# Shaping a nanobody against an acidic face of flavodoxin

A surface crowded with carboxylates poses a chemical problem: a binder that covers these groups must compensate them for the water they lose. This site on Alkalicoccus flavodoxin combined helices rich in glutamate with nonpolar side chains and loops offering backbone hydrogen bonds. The binder was a nanobody of 124 residues. All structures and outcomes described here came from computational predictions assessed at the interface, not from measurements.

Target sequence: MKVVIIYATLNGHTEELASLIEENLKSGAIEVDVKESYEISGSDLPAYDAVLIGTYTYGDGDVPDDMLDIYEEIEEMELDGKPTAVFGSGDTFYDHFAGAVDKFTDLLKARGGKMITESMKVDIMLDEEEVEEKASLFSKEISASLLSQ

Starting nanobody: QVKLEESGGGLVQAGGSLRLSCAASERTVSKYAMAWFRQAPGAEREFVAVIYKSGRRAYYADSVKGRFTISRDNAKVTVYLQMNNLKREDTAVYFCAVSEYNWGRGLADNIKYWGQGTQVTVSS

Here is the predicted structure of the unmutated complex.
């Protein structure tokens, strides 16, 4: 199984989530590539068995500029049941907590992606242990889905 | 008001070692991530290392990986930076820092308290 994690980060939160998910997912059965959004294009995605999207949120629920290129490339693709999941960080103080996560989730569904776990939204104010637990649960659900095929 | 006092800086030959310490004036600091930053003359302050409140996770700038080790003692409310195999490019003022967040790397924009800094000079 070959998984790609594609992310962008502003303050390191989403980067840490990507690293924790990689750490929990990689095994003898699962190979994980971690790419910043500028390192990969939509044409690379067919080579992976699953695609995980990690995004922070800009403004009030907006997809950040760093993620717009991959967002627009996916808009032009058919994912044809490819396993996908979305994660990200945000601040619960805003009305649209981690709203970019929702926008990517809707995009992946609209393009035929199979959402293999519930999207993970992580509050920037959580403690280290809570973040680790959320990332572990998210990764376990992904592993269970991918390895049950 | 929280005060951070760095110590352990000085002059060292290339290839040598130093250990920096930073003691916090308030016990509440033990609940936060603590970090080291550095600033060379004419440069912007740059991230060096961070350690989360539990002490279980630490992250490093690429330039210091394998040479520097961050650690903490929450009973003493102190963070340490062990610097081995020092190079001339490590010459800088080193700042202790406390983050508003207890996770997330690259924390410069999220620093709650800064120390005064301690000079490290690496001679050839």
């Amino acid at each position: 199984m070959k998984v790609v994690i594609i992310y962008a980060t502003l303050n390191g939160h989403t980067e840490e989530l990507a690293s924790l998910i990689e750490e929990n997912l990689k095994s003898g059965a699962i190979e994980v590539d971690v790419k910043e959004s500028y390192e990969i294009s939509g044409s690379d995605l067919p080579a992976y068995d699953a695609v995980l999207i990690g995004t922070y949120t800009y403004g009030d629920g907006d997809v950040p500029d760093d993620m717009l290129d991959i967002y627009e490339e996916i808009e032009e693709m058919e994912l044809d049941g490819k396993p996908t999941a979305v994660f990200g960080s945000g601040d619960t103080f805003y009305d649209h907590f981690a709203g970019a996560v929702d926008k990517f989730t809707d995009l992946l569904k609209a393009r035929g992606g199979k959402m293999i776990t519930e999207s993970m939204k992580v509050d920037i104010m959580l403690d280290e242990e809570e973040v680790e637990e959320k990332a572990s649960l998210f990764s376990k659900e992904i592993s269970a889905s991918l390895l049950s095929q | 008001q929280v005060k951070l006092e760095e110590s352990g800086g000085g002059l060292v030959q290339a290839g040598g070692s130093l250990r920096l310490s930073c003691a916090a004036s308030e016990r509440t600091v033990s609940k936060y991530a603590m970090a080291w930053f550095r600033q060379a003359p004419g440069a912007e302050r740059e991230f060096v290392a961070v350690i989360y409140k539990s002490g279980r996770r630490a992250y490093y700038a690429d330039s210091v990986k394998g040479r520097f080790t961050i650690s903490r003692d929450n009973a003493k409310v102190t963070v340490y930076l062990q610097m081995n195999n020092l190079k001339r490019e490590d010459t800088a003022v080193y700042f202790c820092a406390v983050s508003e967040y207890n996770w997330g790397r690259g924390l410069a924009d999220n620093i709650k308290y800064w120390g005064q800094g301690t000079q490290v000079t690496v001679s050839s």

Numbering ran sequentially along each chain, without an antibody scheme. The nanobody used two of its binding loops. CDR2 set Lys53, Arg56 and Arg57 against target acids, while CDR3 laid Trp103 against a patch that included target Leu17, Val122, Ile124 and Val131. Each candidate was built from the template, the best design so far, and compared with it. Replacements came in pairs, so each outcome belonged to the pair.

## Leucine in place of Tyr52, glycine in place of Leu107

Tyr52 in CDR2 hydrogen-bonded to target Glu16 and lay against Glu16 and Glu128, while Leu107 in CDR3 only grazed target Asn11. The candidate came out about level in the prediction, and the template stayed.

Leu52 retained only the contact with target Glu128, and the Gly107 backbone bonded to target Asn11. Gains and losses may have cancelled.

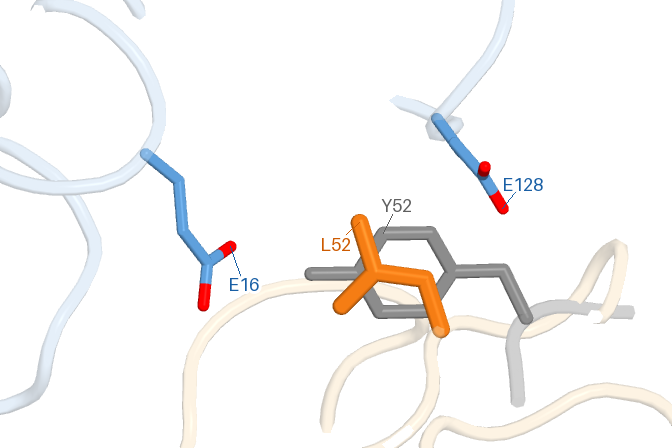
Leucine in place of Tyr52 near target Glu16 and Glu128, with the old side chain gray, the new one orange and target residues blue. Here and below, any dashes link polar atoms that lie close in one sampled model; the text follows the consensus of the predictions, so the two can differ.

## Phenylalanine in place of Tyr59, lysine in place of Arg105

Tyr59 in CDR2 rested on target Glu16. Arg105 in CDR3 formed a salt bridge with target Glu15 and a hydrogen bond to Ser19. These replacements were predicted to impair binding severely and were discarded.

No reliable pose emerged. Lysine keeps arginine's charge but lacks its broad, flat array of hydrogen-bond donors, which may have mattered, as might the missing tyrosine hydroxyl.

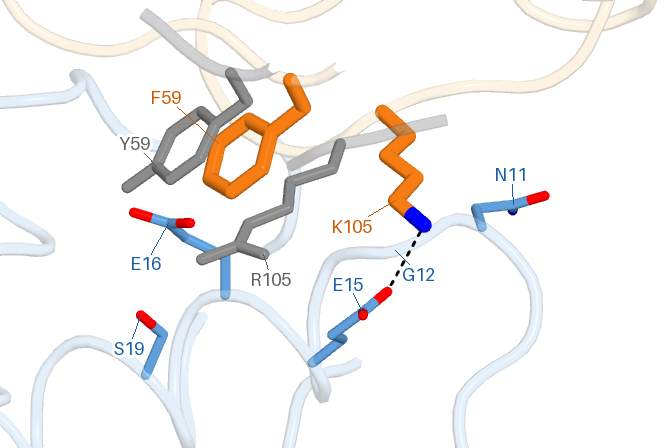
Lysine in place of Arg105 and phenylalanine in place of Tyr59, with target Glu15, Glu16 and Ser19.

## Serine in place of Asn102, arginine in place of Leu107

Both old CDR3 residues made marginal contact, Asn102 with target Asp127 and Glu128, and Leu107 with target Asn11. This candidate came out ahead in the prediction and became the template.

Ser102 hydrogen-bonded to the backbone of target Glu128. Arg107 did likewise with target Leu10 and lay against Asn11, while the binder's Trp103 gained a bond to the backbone of target Leu126. Backbone groups have less freedom than long side chains, so these bonds plausibly located CDR3 more precisely.

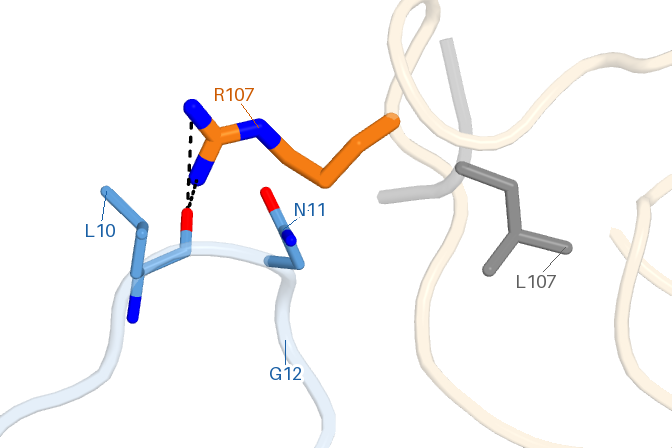
Arginine in place of Leu107 beside target Leu10, Asn11 and Gly12.

## Arginine in place of Ser54, serine in place of Tyr59

Ser54 in CDR2 held target Glu128 through both backbone and hydroxyl, and Tyr59 now hydrogen-bonded to target Glu16 as well as resting on it. The prediction put the candidate far behind the template.

The complex could not be placed with confidence. Although arginine complements glutamate in charge, its length probably could not reproduce serine's close-range bonding, and serine at 59 offered little reach.

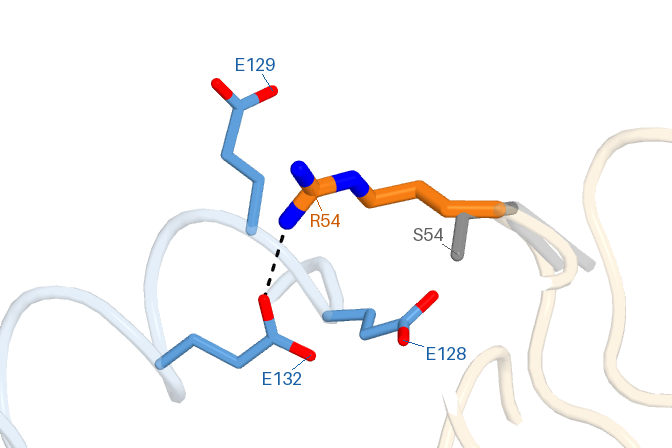
Arginine in place of Ser54 near target Glu128, Glu129 and Glu132.

## Histidine in place of Tyr52, aspartate in place of Tyr59

Both tyrosines touched and hydrogen-bonded to target Glu16, and Tyr52 also met target Glu128. Predicted binding was greatly impaired, leaving the template unchanged.

No dependable contacts were available to explain this. Repulsion between Asp59 and target Glu16 was one reasonable suspicion.

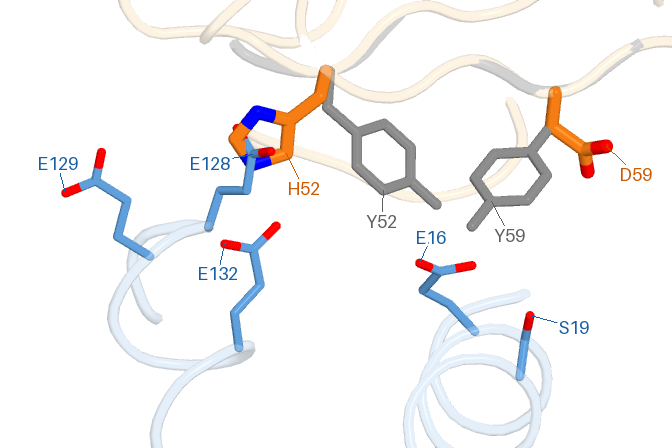
Histidine in place of Tyr52 and aspartate in place of Tyr59, laid onto the earlier pose near target Glu16 and Glu128.

## Lysine in place of Ser54, arginine in place of Ser102

Both serines hydrogen-bonded to target Glu128, Ser102 to its backbone. The candidate fell far behind in the prediction and was dropped.

Its pose was uncertain. Extra positive charge was apparently not enough on this acidic surface, perhaps because long side chains fitted poorly where small hydroxyl groups had approached closely.

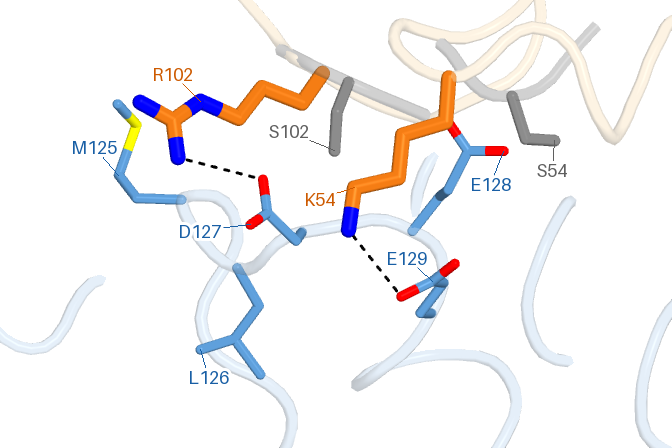
Arginine in place of Ser102 and lysine in place of Ser54, with target Leu126, Asp127 and Glu128.

## Asparagine in place of Tyr52, valine in place of Ser54

Tyr52 spanned target Glu16 and Glu128, and Ser54 bonded to the latter. Together the replacements were predicted to impair binding sharply, so neither was kept.

No trustworthy arrangement resulted. Valine has no hydroxyl to offer a carboxylate and asparagine has little nonpolar surface, so both may have loosened the hold on target Glu128.

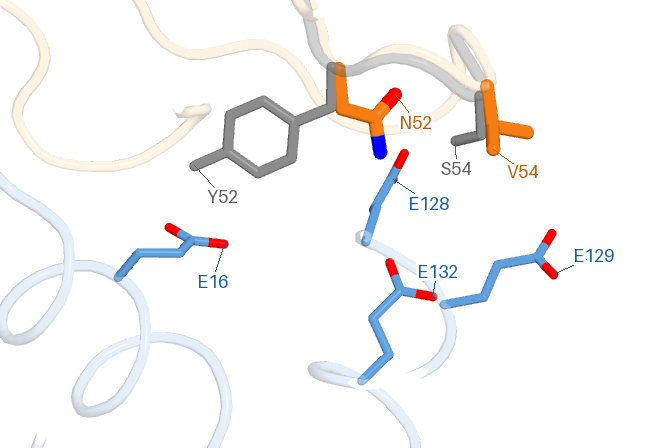
Asparagine in place of Tyr52 and valine in place of Ser54, laid onto the earlier pose near target Glu16 and Glu128.

## Asparagine in place of Arg57, isoleucine in place of Arg107

Arg57 lay on target Leu20 and formed salt bridges with Glu23 and Glu132. Arg107 engaged target Leu10 and Asn11. The template remained far ahead in the prediction.

The candidate lacked a convincing pose. Short, neutral asparagine could not form those salt bridges, and isoleucine's side chain could not donate a hydrogen bond; either loss might have contributed.

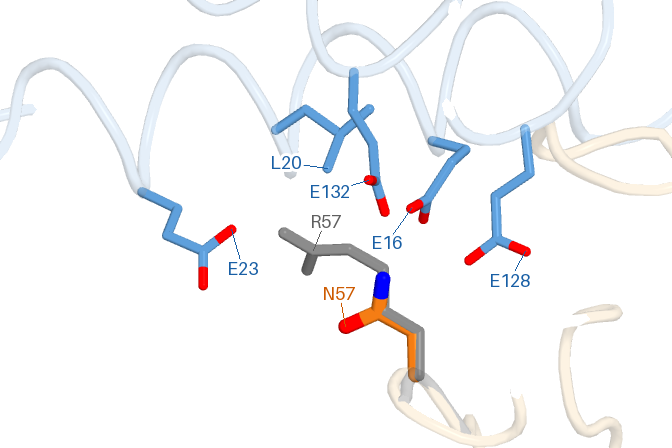
Asparagine in place of Arg57, laid onto the earlier pose near target Leu20, Glu23 and Glu132.

## Histidine in place of Tyr59, tyrosine in place of Arg107

Tyr59 bonded to target Glu16, while Arg107 reached the backbone of target Leu10 and leaned on Asn11. The pair was predicted to improve binding greatly, and the candidate became the template.

Tyr107 lay across target Asn11 and Gly12 and hydrogen-bonded to Glu15. Glycine leaves its backbone accessible to a flat ring, which probably suited tyrosine. His59 made no consistent contact in this model, although its share of the gain could not be separated.

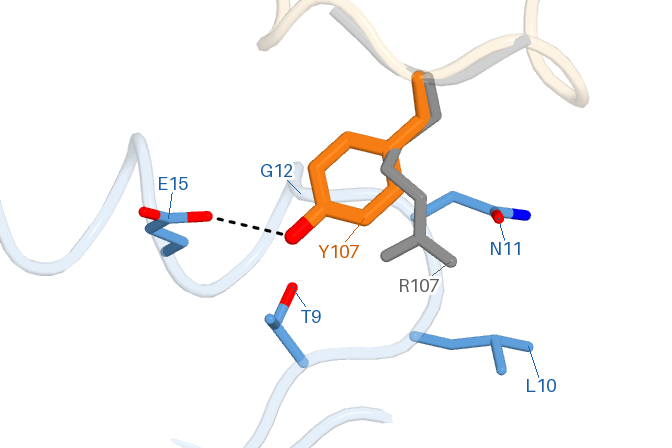
Tyrosine in place of Arg107 beside target Asn11, Gly12 and Glu15.

## Alanine in place of Tyr101, methionine in place of Tyr107

Tyr101 in CDR3 rested against target His13, Ile124 and Met125, and Tyr107 engaged target Asn11, Gly12 and Glu15. This candidate came out far behind in the prediction and was set aside.

Its placement remained unresolved. Alanine presumably left a gap, while methionine offered neither tyrosine's ring nor its hydroxyl.

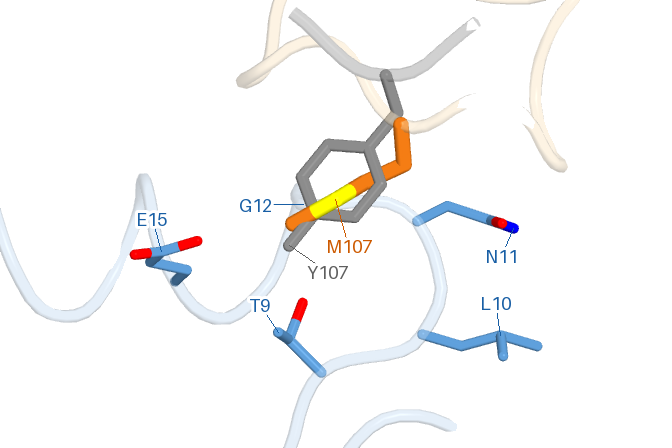
Methionine in place of Tyr107, with target Asn11, Gly12 and Glu15.

## Phenylalanine in place of Trp103, glutamine in place of Asp109

Trp103 covered the nonpolar patch, touched target His13, Glu16 and Glu128, and bonded to the backbone of Ile124 and Leu126. Asp109 in CDR3 merely brushed target Asn11. Predicted binding suffered heavily, and the template stood.

Phe103 touched only target His13, Glu128 and Val131, without the backbone bonds, while Gln109 settled against target Asn11. The smaller ring, lacking an indole NH, was the likelier cause.

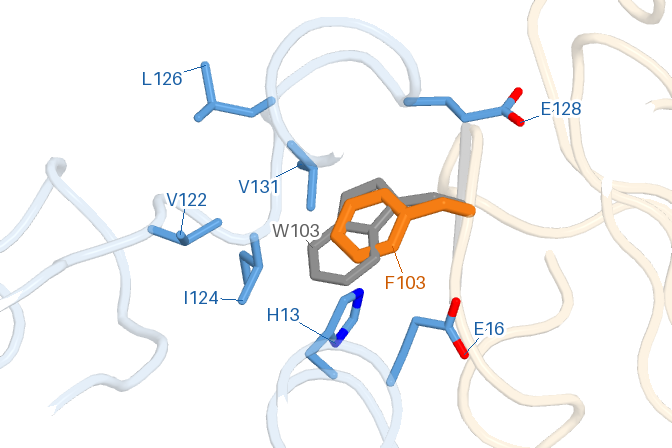
Phenylalanine in place of Trp103 among target His13, Val122, Ile124, Leu126 and Val131.

## Arginine in place of Ser102, asparagine in place of Tyr107

Ser102 now bonded to the backbone of target Leu126 and Glu128. Tyr107 covered target Asn11 and Gly12 and bonded to Glu15. In the prediction, the candidate trailed the template by a wide margin.

Arg102 formed a salt bridge with target Asp127, and Asn107 bonded to target Asn11. These attractive pairings apparently did not repay the lost backbone bonds and ring contact.

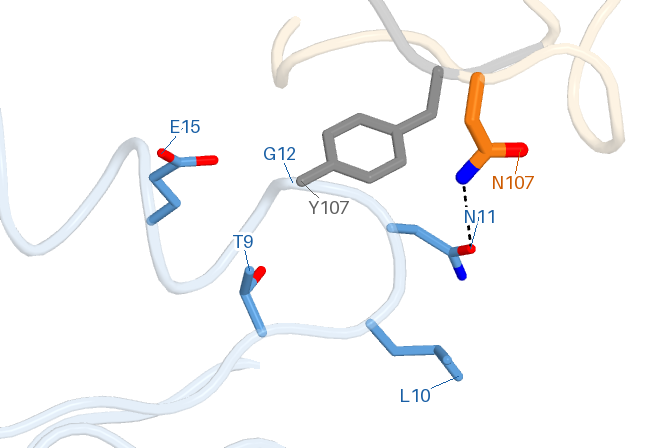
Asparagine in place of Tyr107 near target Asn11, Gly12 and Glu15.

## Asparagine in place of Arg57, tryptophan in place of Tyr101

Arg57 linked target Leu20, Glu23 and Glu132, while Tyr101 met target His13, Ile124 and Met125. A large impairment of binding was predicted, and both replacements were discarded.

No reliable complex was obtained. Asn57 had now accompanied large losses with different partners, suggesting that the arginine mattered, though tryptophan's bulk could also have interfered.

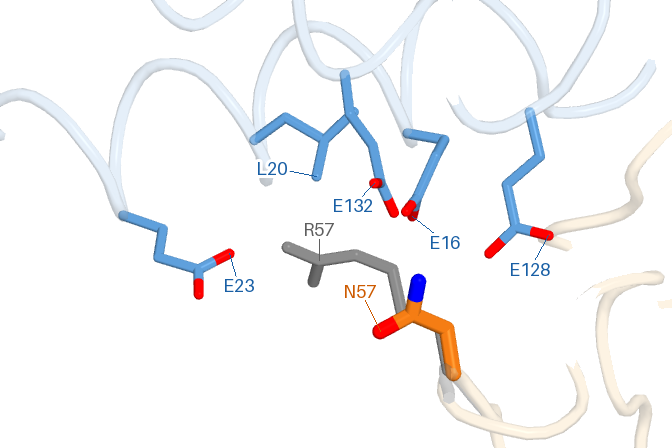
Asparagine in place of Arg57, overlaid on the earlier pose with target Leu20, Glu23 and Glu132.

## Tyrosine in place of Arg56, glutamate in place of Ser102

Arg56 paired with target Glu128 and Glu132, and Ser102 held the target backbone at Leu126 and Glu128. The prediction left this candidate far behind, so the template was retained.

Its pose was too uncertain to interpret. Removing a positive charge and adding a negative one probably worked against this acidic stretch.

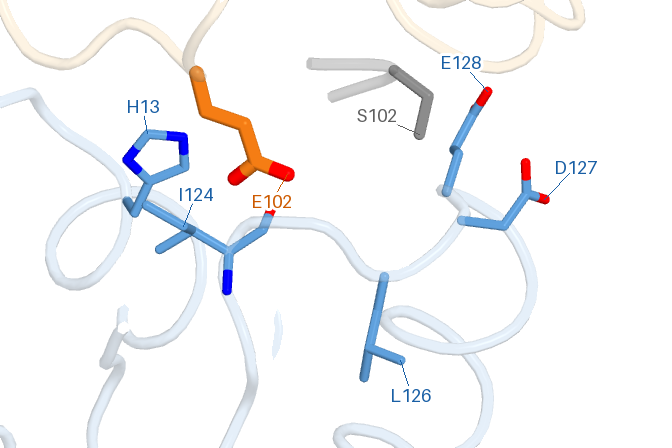
Glutamate in place of Ser102, laid onto the earlier pose near target Leu126, Asp127 and Glu128.

## Leucine in place of Tyr52, glutamine in place of Tyr101

Tyr52 contacted target Glu16 and Glu128, and Tyr101 lay against target His13, Ile124 and Met125. The candidate came out ahead in the prediction and took over as template.

Leu52 rested on target Glu128, and Gln101 hydrogen-bonded to target His13. The binder's Arg57 exchanged target Glu132 for Glu16, while Arg56 lost its bridge to target Glu128. Because Leu52 had earlier appeared in a neutral pair, glutamine's polar bond may have helped, but neither replacement was tested alone.

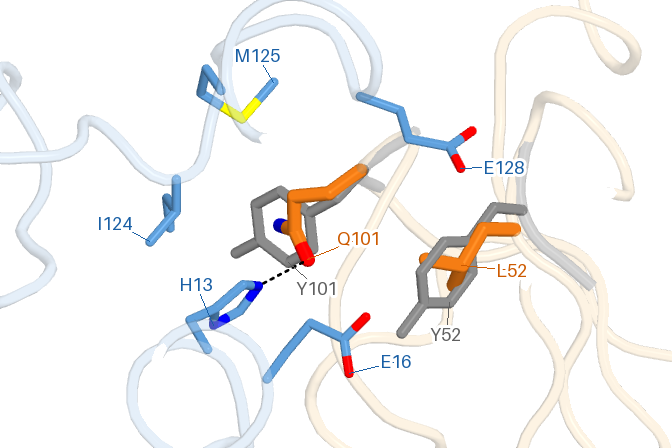
Glutamine in place of Tyr101 and leucine in place of Tyr52, with target His13, Glu16 and Glu128.

## Valine in place of Leu52, lysine in place of Tyr107

Leu52 touched target Glu128, and Tyr107 engaged target Asn11, Gly12 and Glu15. The replacements were predicted to impair binding greatly and were not carried forward.

Val52 preserved the old contact. Lys107 lay against target Leu10 and Asn11 without bridging to Glu15, which pointed to the lost tyrosine as the probable cost.

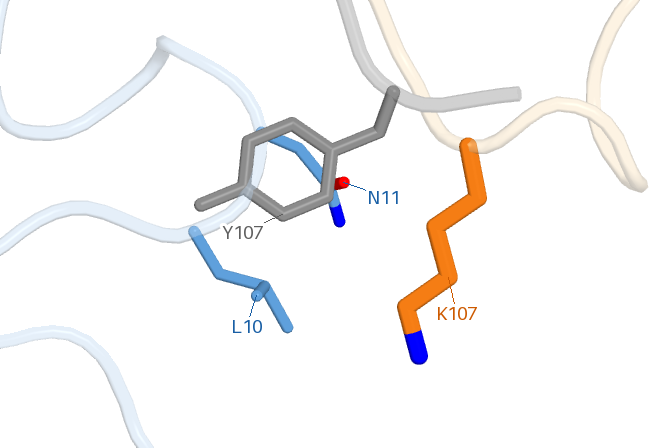
Lysine in place of Tyr107 near target Leu10 and Asn11, with the old binder laid onto the new pose.

## Lysine in place of Ser102, glutamate in place of Asp109

Ser102 bonded to the backbone of target Leu126 and Glu128, whereas Asp109 scarcely reached target Asn11. The template kept a large lead in the prediction.

Lys102 lay against target Met125 instead, and Glu109 found no lasting partner. The binder's Trp103 also lost its bond to target Leu126, suggesting that a larger residue at 102 disturbed its neighbor.

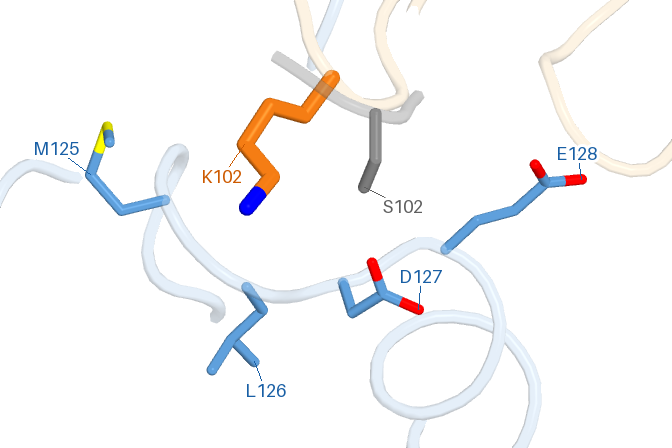
Lysine in place of Ser102 beside target Met125, Leu126, Asp127 and Glu128.

## Asparagine in place of Ser102, threonine in place of Tyr107

Ser102 held the same target backbone, and Tyr107 stretched across target Asn11 and Gly12 to Glu15. This candidate came out far behind in the prediction and was not kept.

Asn102 bonded to the backbone of target Met125 and Leu126, while Trp103 again lost its bond to the latter. Thr107 only skimmed target Leu10 and Asn11. Both the shifted bonding and the missing ring may have counted.

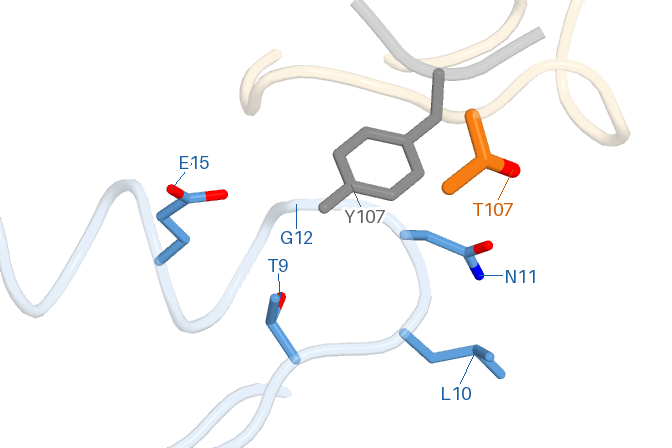
Threonine in place of Tyr107, with target Leu10, Asn11, Gly12 and Glu15.

## What the predictions favored

The best design carried leucine in place of Tyr52, histidine in place of Tyr59, glutamine in place of Tyr101, serine in place of Asn102 and tyrosine in place of Leu107. It came out far ahead of the starting nanobody in the prediction, with a confidently modelled interface in which His59 now touched and hydrogen-bonded to target Glu16.

Final nanobody: QVKLEESGGGLVQAGGSLRLSCAASERTVSKYAMAWFRQAPGAEREFVAVILKSGRRAHYADSVKGRFTISRDNAKVTVYLQMNNLKREDTAVYFCAVSEQSWGRGYADNIKYWGQGTQVTVSS

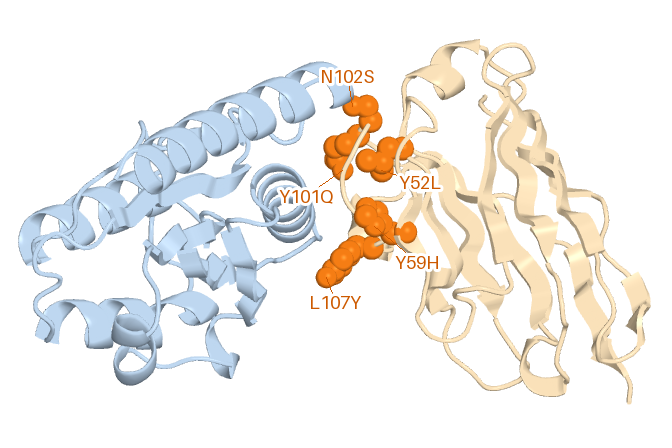
The final complex, with the target pale blue, the binder pale orange and side chains that differ from the start as orange spheres.

In the binder's CDR3, the predictions favored tryptophan at 103 to cover the nonpolar patch and bond to the target backbone, with a small serine beside it at 102. They preferred tyrosine at 107, its ring over target Asn11 and Gly12 and its hydroxyl toward Glu15. Glutamine at 101 met target His13, and arginine at 105 paired with target Glu15 and Glu16.

In CDR2, they favored keeping Lys53, Arg56 and Arg57 opposite the target's acids and Ser54 close to target Glu128, while accepting leucine or tyrosine at 52 and histidine or tyrosine at 59.

Within the limits of paired replacements, the predictions argued against larger residues at binder positions 54 and 102, new acids at 59 or 102, a smaller ring at 103 and loss of the tyrosine at 107. Even on this acidic target, they favored close fit and well-placed hydrogen bonds over simply adding positive charge.